An antibody Fv against an actinomycete methyltransferase DNA-binding domain

An arginine projects from a helix of the target into a cluster of acidic side chains on the antibody's light chain. It belongs to a methylated-DNA-[protein]-cysteine S-methyltransferase DNA binding domain-containing protein from Actinomycetes, and the sequence used here may be a single domain of that protein. All structures and mutational effects described below come from computation, with none measured by experiment.

Target sequence: MASNDDYAESVLSVVERIPPGRVMTYGAIAEYLGAGGPRQVGSVMSHYGGPVPWHRVVNASGRVVPGHEQEALRRLREEGTPLRGDRVNLREALWWPDESDR

Starting Fv: VH: QVQLVQSGAEVKKPGASVKVSCKAFGYTFTKHAIHWVRQAPGQGLEWVGWINPINGNTNYAQKFQGRVTMTRDTSISTAYMELSRLRSDDTAVYYCARNRPTHSALDIWGQGTMVTVSS VL: DIQMTQSPSSVSASVGDRVTIACRASESVDENLNWYQQRPGKAPQLLIYAADGLESGVPSRFSGSGSGTDFTLTINSLQPEDFATYYCQQHDDTPRTFGGGTKLEIK

This is the structural model for those sequences.
């Protein structure tokens, strides 16, 4: 109970901090937390991601969450997120938490 | 200009510990995780673990749990890997490598540190 | 742990040949796969990221493809400097595992 819920809360806490116009990859979130990988982060987002800015989490190719592409891209465009077609331009848009942002 | 520079070769006896340093130059140290990868003579690459330099969070391969400790000192842009209770099959070149978060790829590697464990 | 299996373990080929190296994951890793080249006596160097992304400065004769469990690295028009060992690595889950390597020898 505690370690799964603790991991999920950690993931959601990071996702909540992603600014408009910026994104993180599933892998970057896992690397920042020091635990898991894209698979585990994706599972948390699938189960618990509704209340957080889930559209700001993309895969390693800059693709938005499958099955919600239209809505995710709409929100990203409204936020001014750098896009290249249907993909986020990760070079420009990737956000990495800074200690000063804590 | 971007580079990782590791400490020099070590010769140790079984049961001892070794601490390898990895100093970063030419980039913002806290923007990238540092991974450690080892390679026994004539063998392939083996992932040991990583450290996030902002918060010190680590992830170790299960094989090394309880024997490895990764730390960093952000004031000197340096990461460390300490391996304890050394055995002869820990003889390897130990690399540090910078992770590029954009694609989770190890884009800059240190020169490697040879650690030899022999009686 | 996700096991990464490379084949062949070694290959001998001539300059100008096309060489294909395979990497298979024991479970899906989506596109979370990188390729590294290691020349004798040197640290590895990144070649391919995200299964098919060519790293800056890497010659265009290198290409990557695949997703899920089956991946390939292709070297078109093999050059003498391509004598090296090639490793795939998955980063979908921890531990981040490497394949066993493929040693490429130039005839």
């Amino acid at each position: 109970m505690a370690s799964n819920d603790d991991y999920a809360e950690s993931v959601l806490s990071v996702v909540e901090r992603i600014p408009p116009g910026r994104v993180m990859t599933y892998g970057a979130i896992a690397e920042y937390l020091g635990a898991g990988g894209p698979r585990q982060v994706g599972s948390v987002m699938s189960h618990y991601g509704g209340p957080v800015p889930w559209h700001r989490v993309v895969n390693a190719s800059g693709r938005v969450v499958p099955g919600h592409e239209q809505e995710a891209l709409r929100r990203l465009r409204e936020e001014g997120t750098p896009l290249r077609g249907d993909r986020v331009n990760l070079r420009e848009a990737l956000w990495w938490p800074d200690e000063s942002d804590r | 200009q971007v580079q990782l520079v590791q400490s020099g070769a070590e010769v140790k006896k079984p049961g001892a510990s070794v601490k390898v340093s990895c100093k970063a130059f030419g980039y913002t140290f806290t923007k990238h995780a540092i991974h450690w990868v080892r390679q026994a003579p004539g063998q392939g690459l083996e992932w040991v673990g990583w450290i996030n330099p902002i918060n010190g969070n680590t992830n170790y391969a299960q094989k090394f749990q309880g024997r490895v400790t990764m730390t960093r000192d952000t004031s000197i842009s340096t990461a460390y890997m300490e391996l304890s209770r050394l055995r002869s099959d820990d003889t390897a070149v130990y690399y540090c490598a910078r992770n590029r978060p954009t694609h989770s790829a190890l884009d800059i590697w240190g020169q490697g540190t040879m650690v030899t464990v022999s009686s | 742990d996700i096991q990464m299996t490379q084949s062949p373990s070694s290959v001998s080929a001539s300059v100008g040949d096309r060489v294909t190296i395979a990497c298979r994951a024991s479970e899906s890793v989506d596109e979370n796969l990188n390729w590294y080249q290691q020349r004798p006596g040197k640290a590895p160097q990144l070649l391919i990221y995200a299964a098919d992304g060519l790293e800056s400065g890497v010659p265009s004769r290198f290409s990557g493809s695949g997703s899920g469990t089956d991946f390939t690295l292709t070297i078109n028009s093999l050059q003498p400097e391509d004598f090296a060992t090639y490793y795939c690595q998955q980063h979908d889950d921890t531990p981040r595992t490497f394949g066993g390597g493929t040693k490429l020898e130039i005839k």

HC and LC mark the binder's heavy and light chains, each numbered sequentially rather than by an antibody convention. In the starting design, which is the first lead, target Arg39 forms salt bridges with LC Glu27, Asp92 and Asp93. The heavy chain covers target Glu31 through Gly34, along with a hydrophobic patch made of target Leu90, Leu94 and Trp96. Each mutant is made from the current lead and compared with it.

With HC p.His35Tyr, predicted affinity is diminished versus the current lead. The histidine, in CDR-H1, hydrogen-bonds to target Glu31, whereas the tyrosine mutant has no reliably modelled binding mode. A plausible inference is that the longer phenol cannot offer a donor where the imidazole does. The histidine stays.

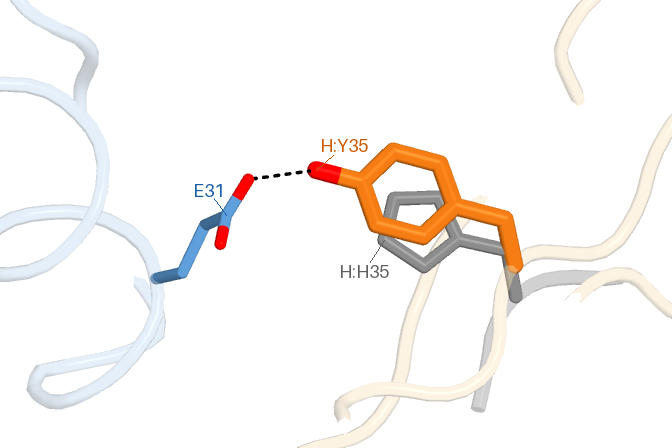
HC p.His35Tyr beside target Glu31, with the old side chain in gray, the new one in orange and the target in blue. These views use one predicted model apiece and draw its polar contacts as dashes; the description keeps to bonds found in a majority of the models.

Introduced into CDR-L1, LC p.Glu31Arg is a predicted setback for binding. The glutamate hydrogen-bonds to target Asn59 and Ser61, and the arginine's contacts cannot be assigned with confidence. Exchanging an acceptor for a long, positively charged donor probably mismatches this polar loop, which also carries target Arg63. The mutation is dropped.

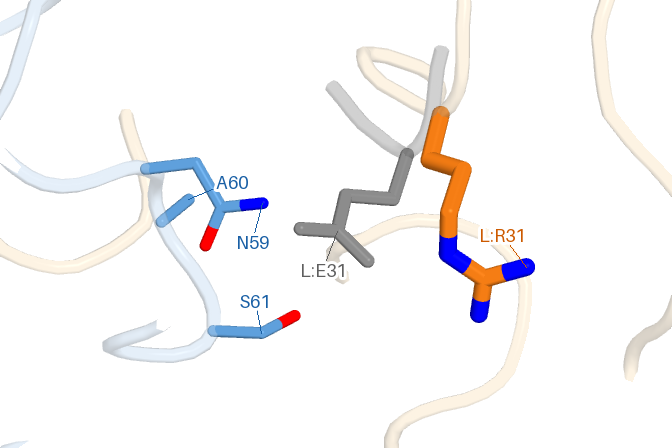
LC p.Glu31Arg with target Asn59, Ala60 and Ser61.

For LC p.Ser28Asp, the computed binding outlook is likely neutral. This CDR-L1 position makes a backbone hydrogen bond to target Arg39 with either residue, so its side chain appears to matter little. The added carboxylate finds no partner, and the lead keeps serine.

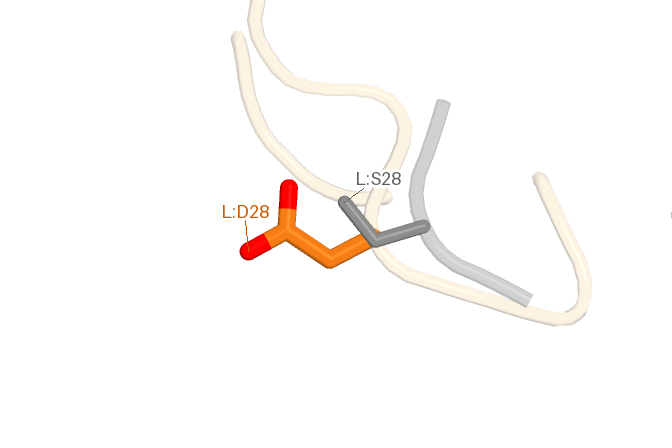
LC p.Ser28Asp, with no target residue near enough to be drawn.

When HC p.Ile54Ala is evaluated for its effect on binding, the prediction is neutral. The isoleucine, in CDR-H2, rests against target Trp96 and Asp98. Alanine makes no persistent contact, and HC Asn99 also loses its packing against target Glu31. These contacts seem dispensable, but removing them brings no gain and the lead is unchanged.

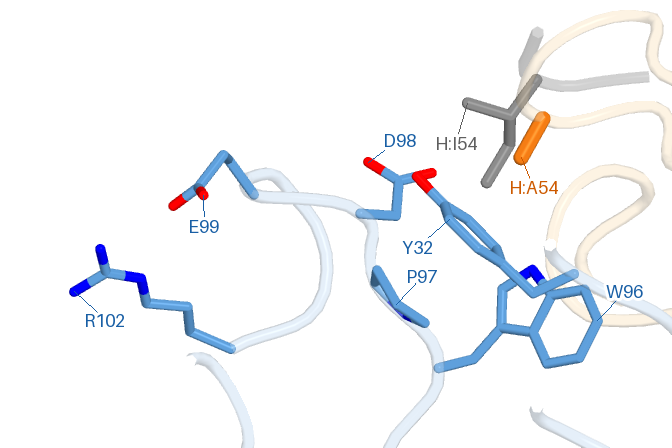
HC p.Ile54Ala among target residues including Tyr32, Trp96 and Asp98.

Per the model, HC p.Asn57Pro probably leaves recognition of the target intact. The CDR-H2 asparagine lies against target Leu33 and hydrogen-bonds to its backbone, while proline keeps only the packing. HC Asn55 also loses its bond to the backbone of target Tyr32, although HC Ile54 gains contact with that tyrosine, perhaps in compensation. Proline is not carried forward.

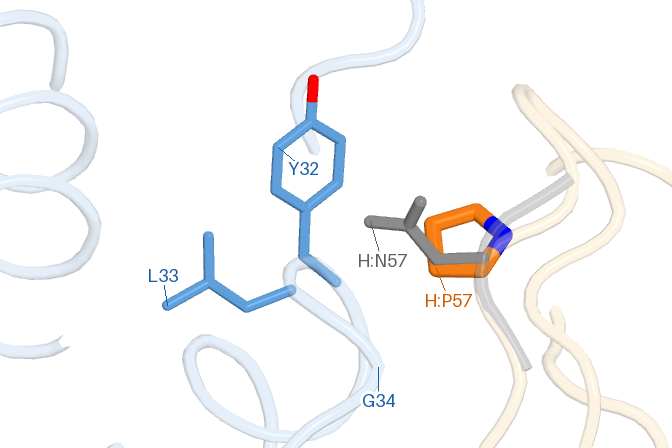
HC p.Asn57Pro with target Tyr32, Leu33 and Gly34.

With LC p.Asp92Ile, computed affinity falls below that of the current lead. The aspartate, in CDR-L3, forms a salt bridge with target Arg39, and the mutant cannot be placed on the target with confidence. Isoleucine cannot form that bridge, but charge need not be the explanation, since a side chain branched close to the backbone may simply fit this loop poorly. Aspartate is retained.

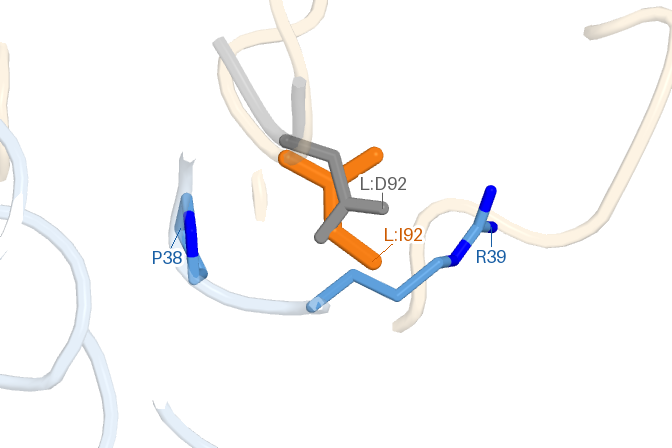
LC p.Asp92Ile with target Pro38 and Arg39.

Introduced into this binder, LC p.Asn32Arg is a large setback for predicted binding. The CDR-L1 asparagine only grazes target Pro38 and Ala60, yet its replacement leaves no trustworthy model of the complex. Arginine probably needs more room than is available, and its charge may be unwelcome near target Arg39. The mutation is discarded.

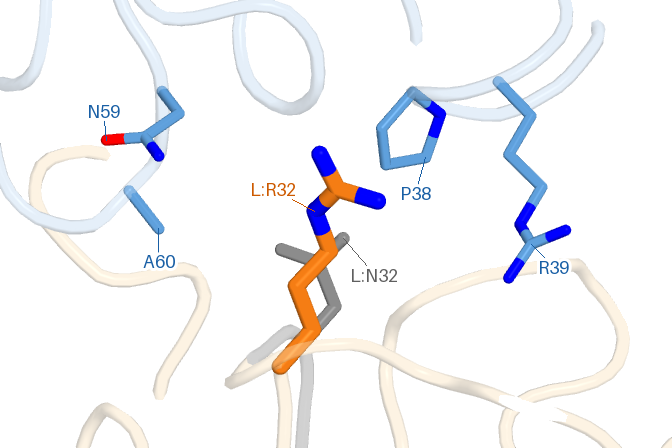
LC p.Asn32Arg with target Pro38, Arg39, Asn59 and Ala60.

The modelled binding outlook for HC p.Ile54Trp is likely negative. Isoleucine lies against target Trp96 and Asp98, but the arrangement of the tryptophan mutant is uncertain. Because alanine is tolerated here, excess bulk is a likelier cause than loss of the isoleucine contacts. The lead keeps isoleucine.

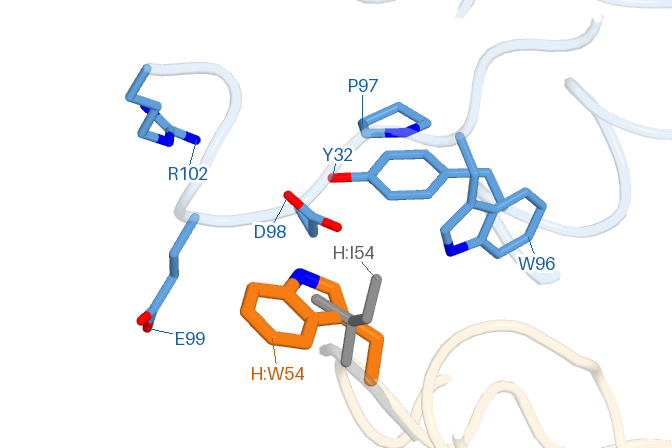
HC p.Ile54Trp among target residues including Tyr32, Trp96 and Asp98.

Evaluated for its effect on binding, HC p.Thr102Ser receives a favorable prediction. Threonine at this CDR-H3 position contacts target Leu90, and serine contacts both Leu90 and Leu94. Removing the methyl group may let the loop settle closer to the leucines. This mutant becomes the current lead.

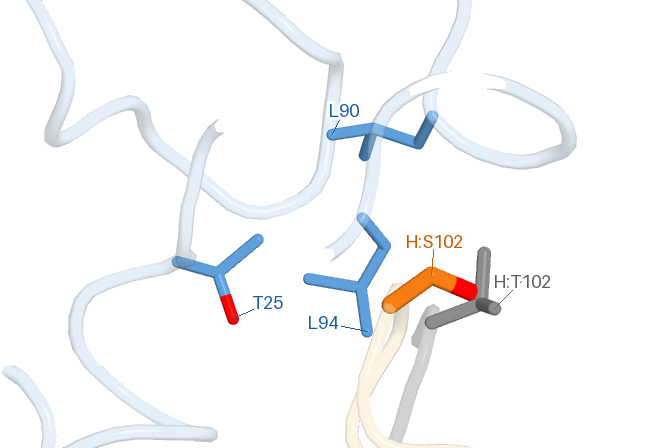
HC p.Thr102Ser with target Thr25, Leu90 and Leu94.

According to the model, HC p.Asn99Ser probably enhances recognition of the target by a large margin. The CDR-H3 asparagine both presses against target Glu31 and hydrogen-bonds to it, and serine keeps just the hydrogen bond. Elsewhere, a salt bridge from LC Glu31 to target Arg63 is lost in this structure. The contacts alone do not explain the gain, though a compact hydroxyl may serve the target carboxylate with less crowding. The mutation joins HC Ser102 in the lead.

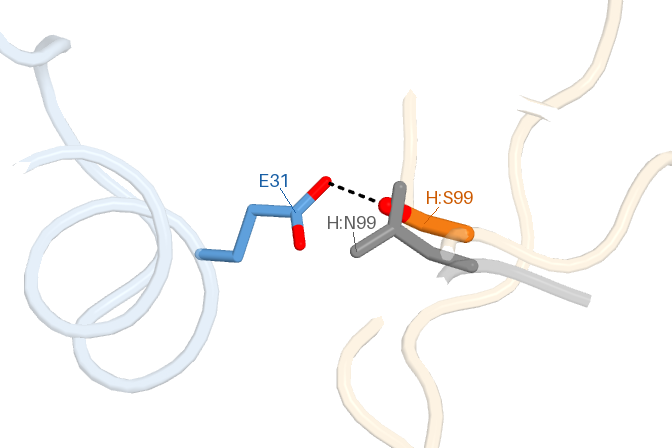
HC p.Asn99Ser beside target Glu31.

With HC p.Asn52Thr, predicted affinity improves over the current lead. The CDR-H2 asparagine hydrogen-bonds to the backbone of target Tyr32. Threonine bonds instead to the backbone of target Glu31 and nestles against target Tyr32 and Trp96, while HC Trp50 gains its own bond to the same glutamate's backbone. A hydroxyl paired with a methyl group appears to suit a spot where exposed main chain adjoins aromatic rings. The mutation is carried forward.

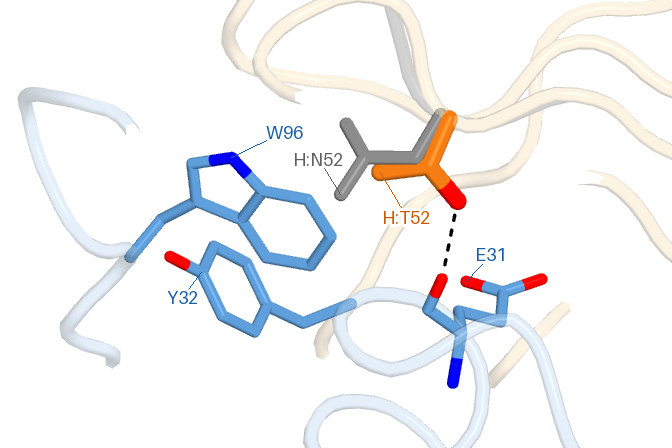
HC p.Asn52Thr with target Glu31, Tyr32 and Trp96.

Introduced into this lead, the reversion HC p.Ser102Thr is expected to be neutral for binding. Both residues now touch target Leu90 and Leu94. The earlier advantage of serine may therefore depend on its surroundings, which have since changed at HC positions 52 and 99. Serine remains in place.

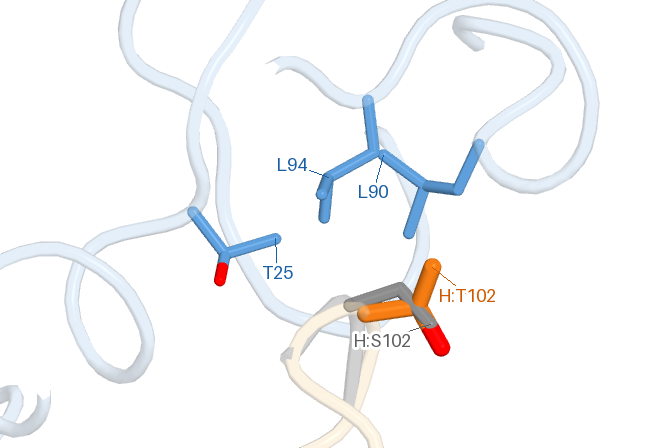
HC p.Ser102Thr with target Thr25, Leu90 and Leu94.

For LC p.Asp92Tyr, the predicted binding outlook is likely neutral. Tyrosine gives up the salt bridge to target Arg39 but preserves the packing and the main-chain hydrogen bond with that residue, and it also reaches target Pro38. LC Asp93 gains packing against the arginine as LC Ser28 loses its bond to it. Set beside the isoleucine mutant, this suggests that the charge is replaceable if the new side chain fits. The lead keeps aspartate.

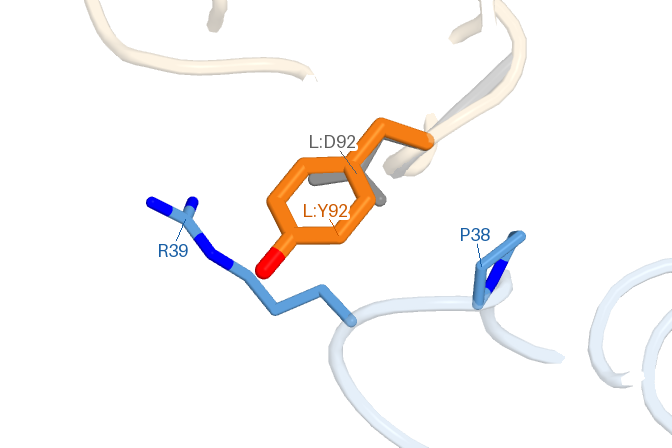
LC p.Asp92Tyr with target Pro38 and Arg39.

When LC p.Arg96Lys is assessed for binding, the computed call is neutral. Either basic residue at this CDR-L3 position hydrogen-bonds to the backbone of target Gly36, although with lysine LC Thr94 no longer rests on that glycine. A long donor of either kind seems sufficient, and arginine stays.

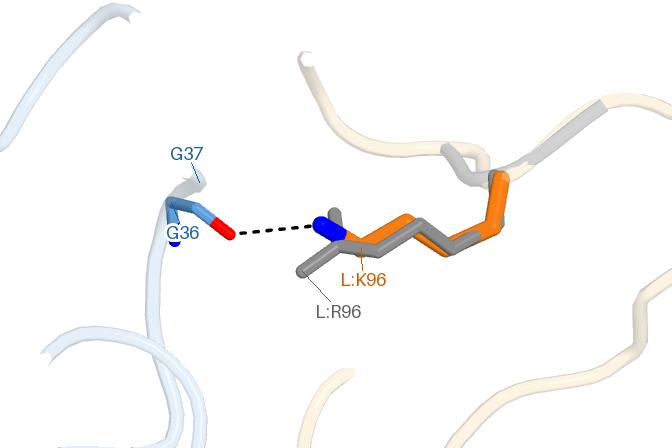
LC p.Arg96Lys with target Gly36 and Gly37.

In the model, LC p.His91Leu probably preserves recognition of the target. The CDR-L3 histidine brushes target Gly37 and Pro38, and leucine makes equally faint contact with the proline alone. Neither appears to contribute much directly, and the mutation is not adopted.

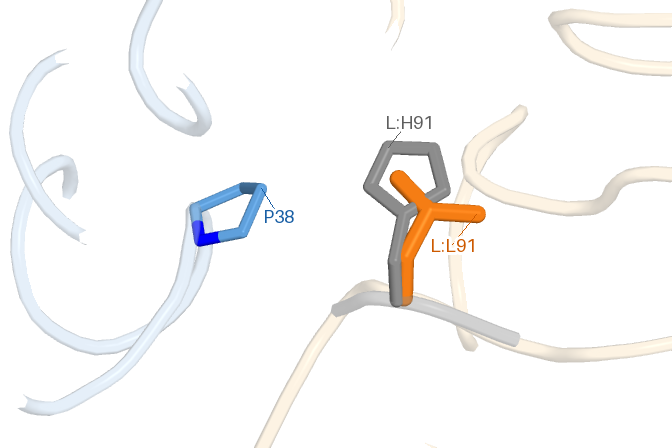
LC p.His91Leu beside target Pro38.

With LC p.Asn32Asp, the predicted affinity of the current lead is retained. Asparagine now sits against target Pro38, and the similarly shaped aspartate does the same. The contrast with arginine suggests that this position accepts a small neutral or acidic residue much more readily than a long basic one. The lead is unchanged.

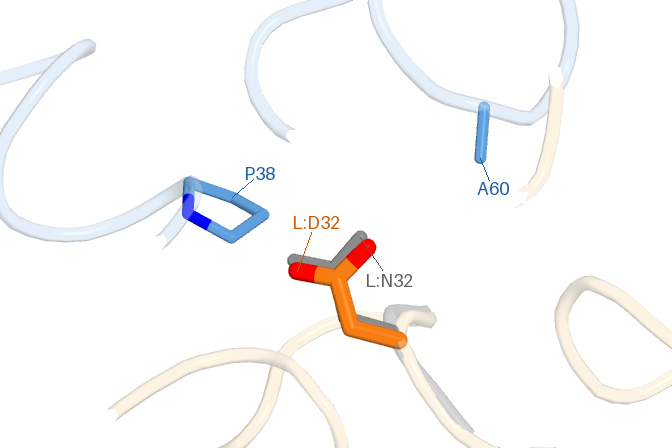
LC p.Asn32Asp with target Pro38 and Ala60.

Placed in this binder, LC p.Glu31Asp is a neutral change for modelled binding. In the current lead, the glutamate hydrogen-bonds to target Asn59 and again pairs with target Arg63. The shorter aspartate bonds to target Ser61 instead. This target loop apparently offers alternative partners to an acid of either length. Glutamate is kept.

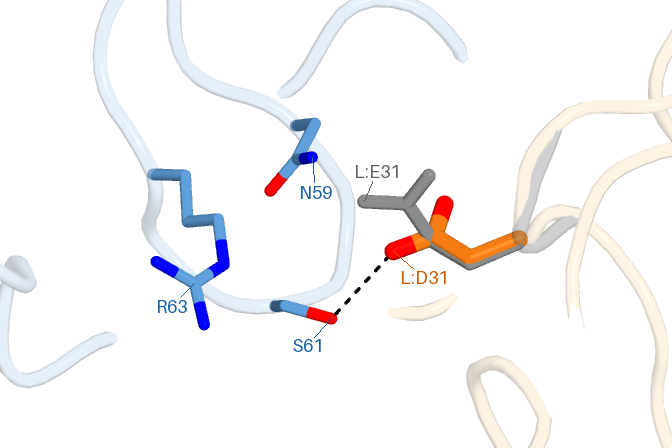
LC p.Glu31Asp with target Asn59, Ser61 and Arg63.

The computed binding outlook for HC p.Lys31Glu is likely neutral. The CDR-H1 lysine lies along target Trp96 and forms a salt bridge with target Asp98. Glutamate loses the bridge but keeps the tryptophan contact. Tolerance of a charge reversal implies that this ion pair adds little, as is common when water competes for the charges. Lysine stays.

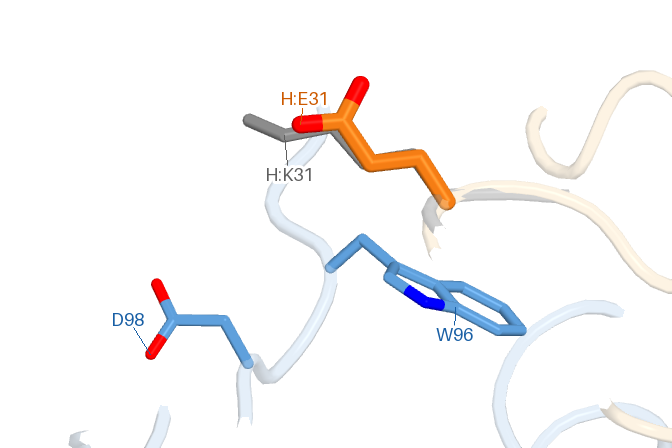
HC p.Lys31Glu with target Trp96 and Asp98.

The best design overall carries HC p.Asn52Thr, p.Asn99Ser and p.Thr102Ser with the original light chain. Its predicted binding is far better than that of the starting Fv, and its interface is modelled with confidence.

Final Fv: VH: QVQLVQSGAEVKKPGASVKVSCKAFGYTFTKHAIHWVRQAPGQGLEWVGWITPINGNTNYAQKFQGRVTMTRDTSISTAYMELSRLRSDDTAVYYCARSRPSHSALDIWGQGTMVTVSS VL: DIQMTQSPSSVSASVGDRVTIACRASESVDENLNWYQQRPGKAPQLLIYAADGLESGVPSRFSGSGSGTDFTLTINSLQPEDFATYYCQQHDDTPRTFGGGTKLEIK

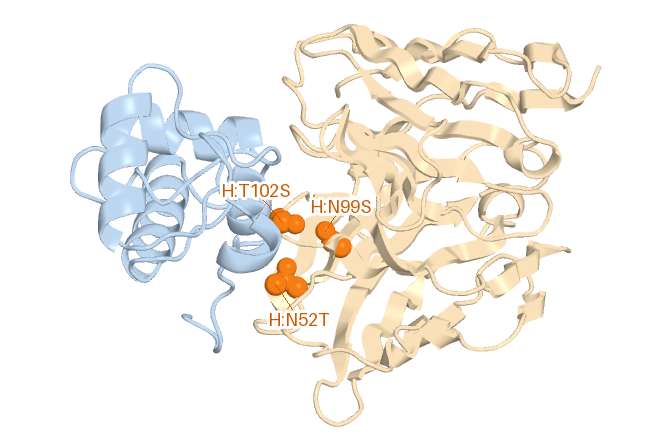
The whole final complex, with the target in pale blue, the binder in pale orange and the side chains that differ from the start as orange spheres.

Against this target, the predictions favor compact hydrogen-bonding residues around target Glu31. HC His35 and Ser99 bond to that glutamate, while HC Trp50 and Thr52 engage its backbone and the threonine also meets target Tyr32 and Trp96. HC Pro101 and a small residue at HC 102 cover the hydrophobic patch, with serine and threonine about equal in the final setting.

On the light chain, the predictions favor an acid at LC 31 and a small residue such as asparagine or aspartate at LC 32. Target Arg39 is held by LC Glu27, Asp92 and Asp93, although tyrosine can stand in at LC 92. There is some latitude at HC 31 and 57 and at LC 28, 91 and 96, and HC 54 can shrink to alanine. The substitutions to avoid, on these predictions, are larger aromatic residues at HC 35 and 54, isoleucine at LC 92, and arginine at LC 31 or, above all, LC 32.